The target was 2-amino-4-hydroxy-6-hydroxymethyldihydropteridine pyrophosphokinase from Anaplasmataceae.

Target sequence: MKSYGIVVLSLGSNLGYRLSNIQLAIRMLPIVNKVCSCVYESEALLPHGAPISWNIPFLNMAVAGYTDLSPFALLCHIKKIENFLGRRNKEFWSPRTIDIDIILWNNVIINDETLQIPHQHMRYRDFVLIPICDICPQFTHNVFNISINTMLLDITQVNLVQRLNSTNFILHPFSPQVHITHPLNR

Starting minibinder sequence: MEGLTDKEKLILFAEDYFEDYKSQMTEEAIENSKKNIEILKKAKPKQIFSIFVTPKGVTIYLIPN

All structures and effects on binding reported here were computed, not measured.

## Variant 1: L10S and I51Y

In the predictions, L10S and I51Y together appeared to compromise binding severely relative to the starting design, which remained the template for further substitutions. In the binder's first helix, L10 had rested against target L24, R27 and M28, while I51, in its first strand, shared a backbone hydrogen bond with target R27. The variant could not be placed reliably. Lost hydrophobic packing or the bulk of tyrosine may have been responsible, but the two were not separated.

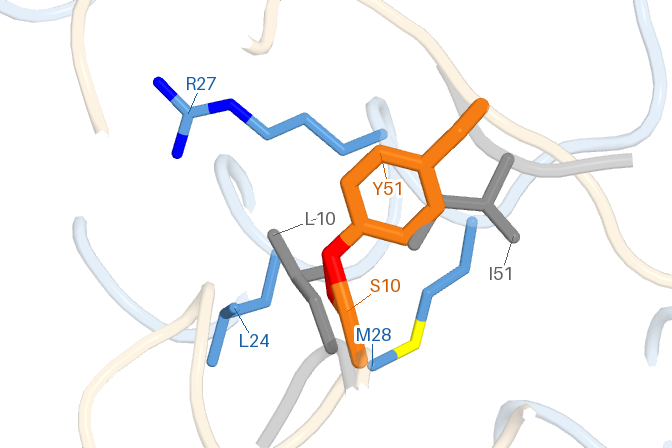
L10S and I51Y overlaid on the template's pose, with old side chains in gray, new ones in orange and target L24, R27 and M28 in blue. Each close-up shows one of several predicted models, with close polar atoms joined by dashes; some don't hold up in repeat predictions, and the text doesn't count them.

## Variant 2: V53N

The V53N variant was predicted to be a far weaker binder than the template. V53, in the first strand, had hydrogen-bonded through its backbone to target H77, and no dependable binding mode emerged with asparagine. Since asparagine offers the same backbone groups, valine's hydrophobicity or strand preference probably mattered.

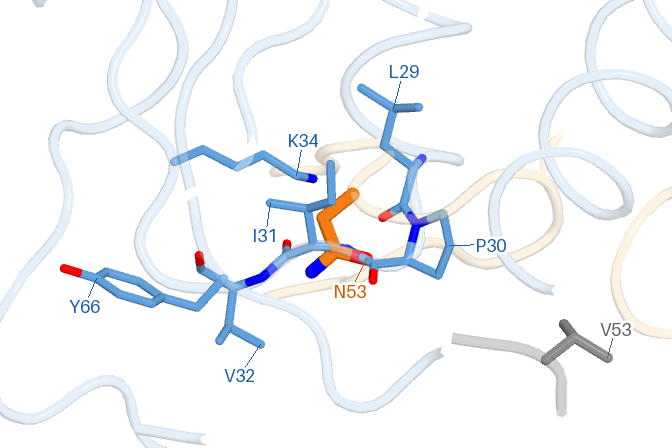
V53N overlaid on the template's pose, near target L29, P30, I31 and V32.

## Variant 3: F52I

With F52I, the modelled grip on the target tightened, and this variant became the template. In the first strand, phenylalanine had lain against target loop residues P30 and I31, whereas isoleucine retained only P30. Binder Y17 gained a hydrogen bond to the backbone of target H77, and binder S50 lost one to that of target L29. The smaller, β-branched residue may have suited the strand better, despite its narrower contact.

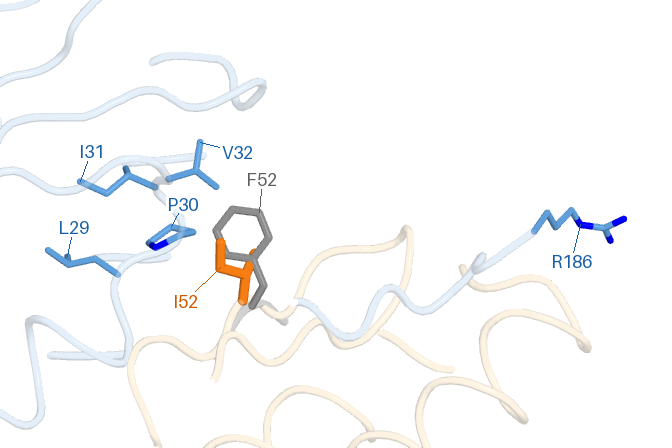
F52I beside target L29, P30, I31, V32 and R186.

## Variant 4: V58W

V58W appeared to compromise predicted binding greatly and was discarded. V58, in the second strand, had only grazed target T181 and P183, and tryptophan found no stable partner. Binder D6 gained a salt bridge with target R27, while binder Y17 lost its bond to target H77. These changes hardly explained so large a loss; the indole may have disturbed the binder's own packing.

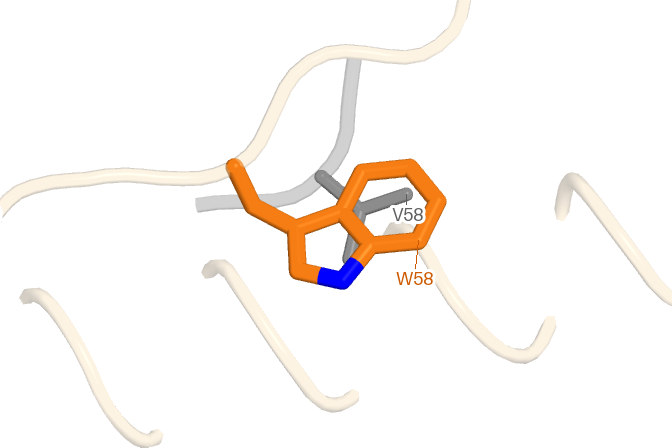
V58W, with no target residue near enough to be shown.

## Variant 5: I51V

The I51V variant was about equal to the template in computed binding and was not retained. The backbone hydrogen bond with target R27 survived the removal of a methyl group. Elsewhere, binder Y17 switched its hydrogen bond from the backbone of target H77 to that of K80, binder S50 gained one to target R27, and binder D20 lost a salt bridge with target K80.

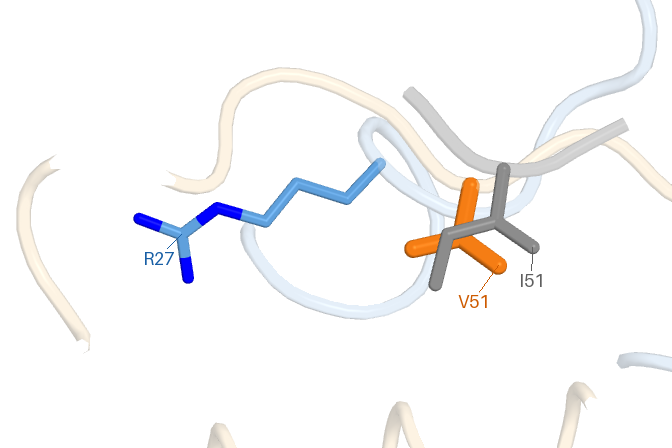
I51V next to target R27.

## Variant 6: T59A

The predicted grip of the T59A variant loosened, so threonine was kept. From the second strand, T59 had lightly contacted the target stretch from I180 to P183. Alanine made no persistent contact, and new packing between binder F49 and target F174 did not compensate. Threonine's light contacts, or its greater strand propensity, may have helped to position this segment.

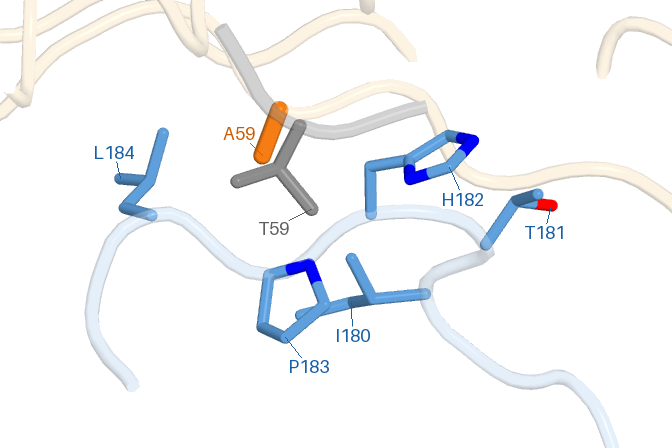
T59A alongside target residues I180 to L184.

## Variant 7: Y61H

According to the calculations, Y61H appeared neutral, and the template stood. Y61, in the second strand, had packed against target V32, V178 and I180, whereas histidine merely brushed V32. Contacts also shifted along the first helix, where binder Y17 and Y21 gained hydrogen bonds to target K80 as binder D20 lost its salt bridge. The tyrosine's packing thus seemed dispensable, or was offset elsewhere.

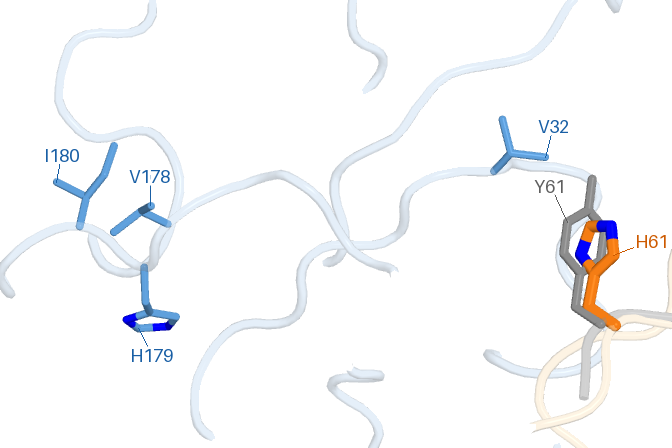
Y61H with target V32, V178, H179 and I180.

## Variant 8: Y17V and I51V

The variant combining Y17V and I51V was predicted to be a stronger binder than the template, and both substitutions were carried forward. In the first helix, Y17 had packed against target H77 and K80 and hydrogen-bonded to the backbones of H77 and I81; valine kept only the K80 packing. Binder V51 preserved the backbone bond with target R27, whose backbone also gained a bond from binder S50. Because I51V alone had been neutral, the gain probably required Y17V, perhaps because a compact side chain fitted more easily against the target helix.

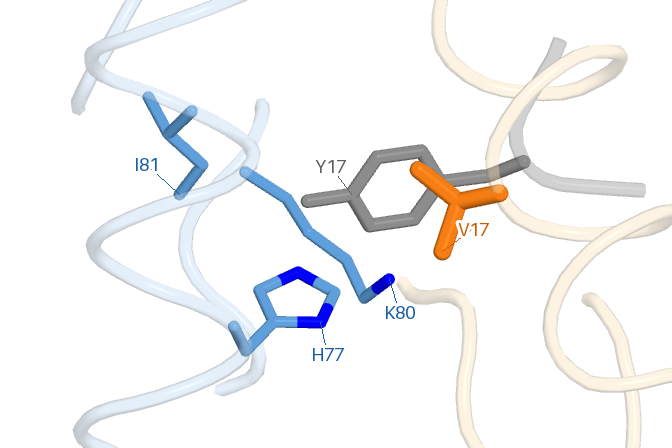
Y17V facing target H77, K80 and I81.

## Variant 9: I60N

The modelled grip of the I60N variant neither tightened nor loosened, and isoleucine stayed. I60, in the second strand, had held target T181 through backbone hydrogen bonds and packing, while asparagine only skimmed I180 and T181. New packing of binder F13 against target K80, and of binder S50 against target R27, may have balanced the loss.

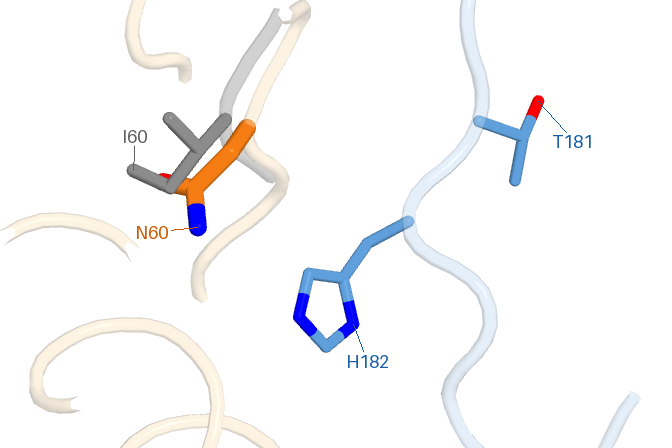
I60N near target T181 and H182.

## Variant 10: D20E

D20E appeared neutral for predicted binding and was not adopted. Either acid at this first-helix position formed a salt bridge with target K80, suggesting that the flexible lysine accommodated both lengths. Binder D16 gained a salt bridge with target R87, while some contacts with target V178, H179 and T181 disappeared.

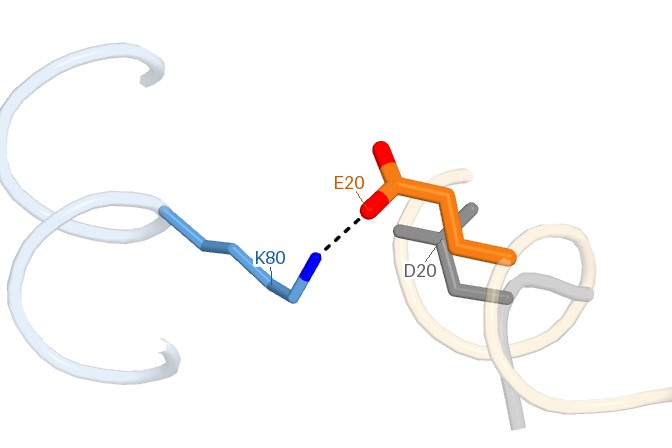
D20E opposite target K80.

## Variant 11: E28T and F49V

The variant carrying E28T and F49V was essentially no different from the template in computed binding and was set aside. In the second helix, threonine lost the marginal contact of E28 with target L184. In the first strand, F49 had packed against target V178, and valine met F174 instead, so one hydrophobic contact may have replaced another.

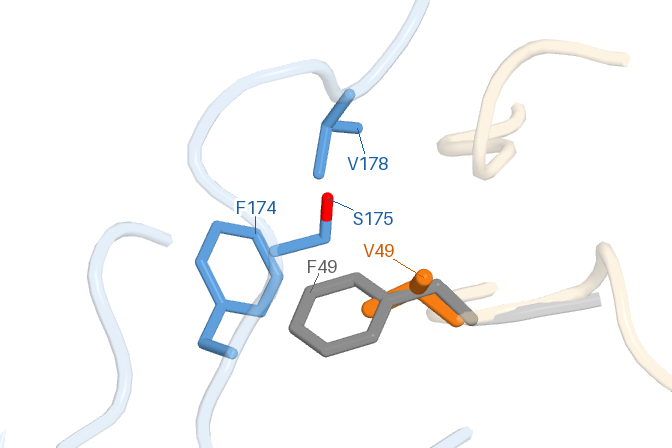
F49V with target F174, S175 and V178.

## Variant 12: F13V

The predicted grip of the F13V variant loosened drastically, and phenylalanine was kept. F13 had projected from the first helix onto target M28, I81 and F84, a hydrophobic patch spanning two helices. With valine, the binder had no reliable placement, plausibly because the short side chain could not cover the surface that the ring had occupied.

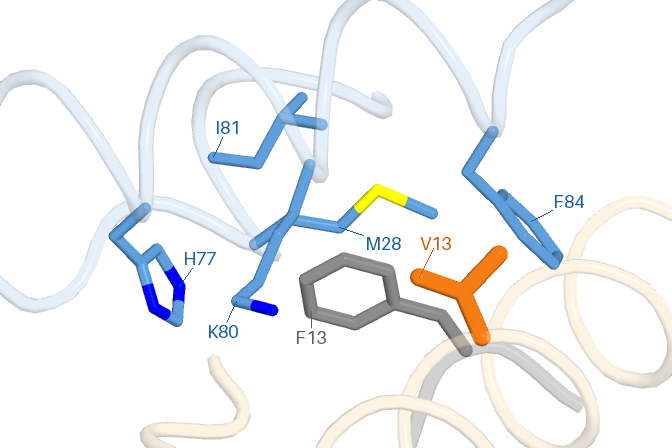
F13V overlaid on the template's pose, among target M28, H77, K80, I81 and F84.

## Variant 13: D16L and P64L

As modelled, D16L and P64L together appeared neutral, leaving the template unchanged. In the first helix, leucine packed against target F84, which D16 had scarcely reached. Near the binder's C terminus, L64 kept proline's faint contacts with target V178 and H179 but not Q177. Added hydrophobicity at these positions brought no net benefit.

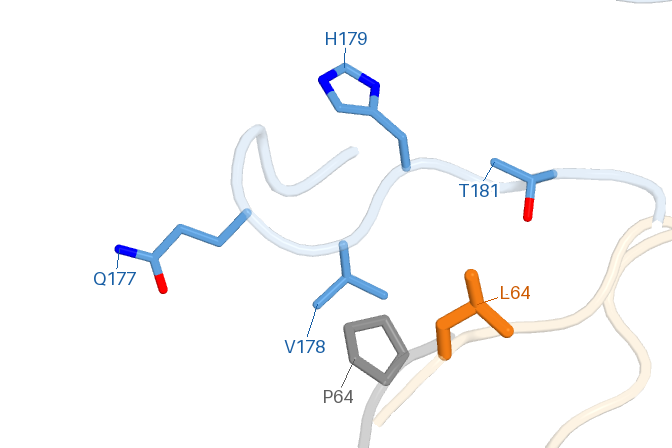
P64L beside target Q177, V178, H179 and T181.

## Variant 14: K9F

The K9F variant was predicted to bind more weakly than the template and was dropped. K9, in the first helix, had leaned on target L24, and phenylalanine additionally reached F84 and R88. However, binder L62 lost its backbone hydrogen bond with target H179, and binder I39 its packing against target T181. The ring may have shifted the binder at the expense of these other contacts, although D20E had shed them without penalty.

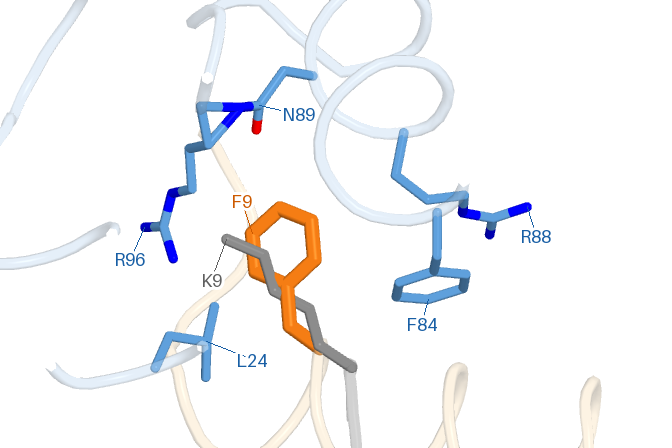
K9F among target L24, F84, R88, N89 and R96.

## Variant 15: N32K and S50N

With N32K and S50N, the computed grip neither tightened nor loosened, and neither substitution was kept. N32, in the second helix, had rested on target L184, whereas lysine had no lasting contact. In the first strand, N50 maintained serine's hydrogen bond to target K34 and bonded to the target backbone at I31 instead of R27, suggesting that either small polar residue could serve.

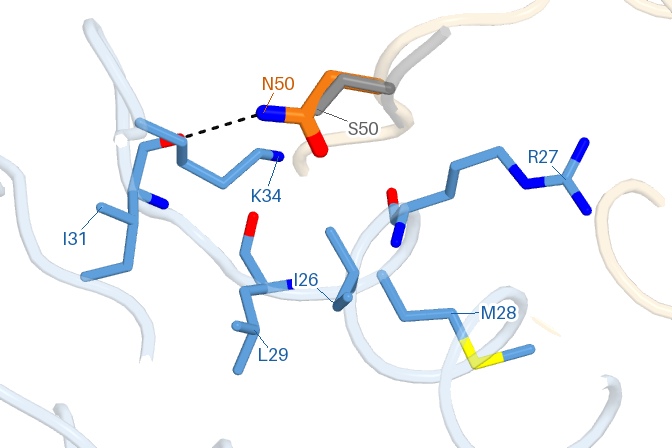
S50N near target R27, L29, I31 and K34.

## Variant 16: D16E

D16E appeared to boost predicted binding and entered the template. Aspartate and glutamate alike made only glancing contact from the first helix to target F84, and the sole change elsewhere was lost packing between binder F49 and target V178. The contacts did not explain the improvement.

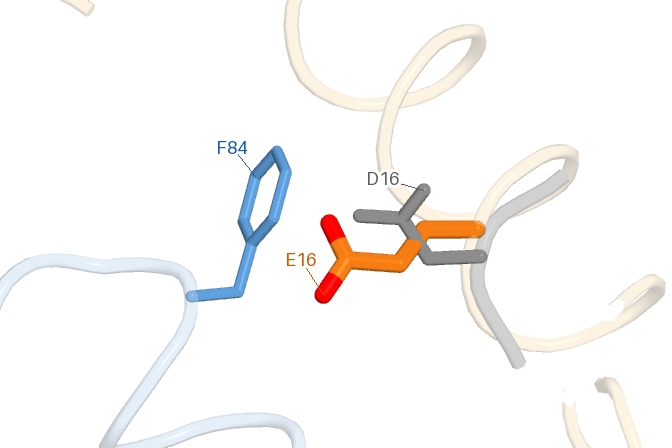
D16E next to target F84.

## The resulting design

The best design combined D16E, Y17V, I51V and F52I, and was predicted to bind far better than the starting sequence, with a confidently modelled interface.

Final sequence: MEGLTDKEKLILFAEEVFEDYKSQMTEEAIENSKKNIEILKKAKPKQIFSVIVTPKGVTIYLIPN

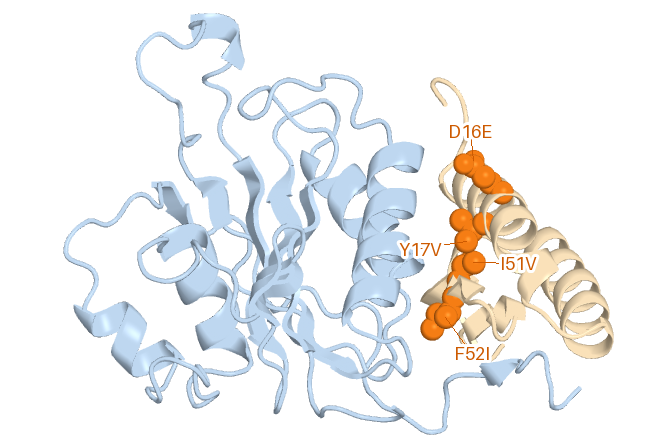
The final complex, with the target in pale blue, the binder in pale orange and the side chains changed from the start as orange spheres.

The predictions favored a binder whose first helix covered the target's hydrophobic helical surface. A large hydrophobic side chain at binder position 13, here phenylalanine against target M28, I81 and F84, was the clearest requirement in that helix. Binder L10 covered target L24, R27 and M28, although its contribution was never isolated. Further along, the preferred residues were glutamate at 16 and probably a compact valine at 17, while either acid at 20 paired with target K80.

In the strands, the predictions favored modest, β-branched side chains: isoleucine at 52 against target P30, valine at 53 and 58, threonine at 59, and valine or isoleucine at 51. Backbone hydrogen bonds joined binder position 51 to target R27, and positions 60 and 62 to target T181 and H179, although position 60 tolerated substitution, as did 49, 50 and 61.

The changes predicted to be harmful were shrinking binder position 13 or 59, placing polar asparagine at 53, introducing an aromatic ring at 9 or 58, and combining serine at 10 with tyrosine at 51. Additional contacts were a poor guide in themselves, since the favored side chains at 17 and 52 touched fewer target residues than those they replaced.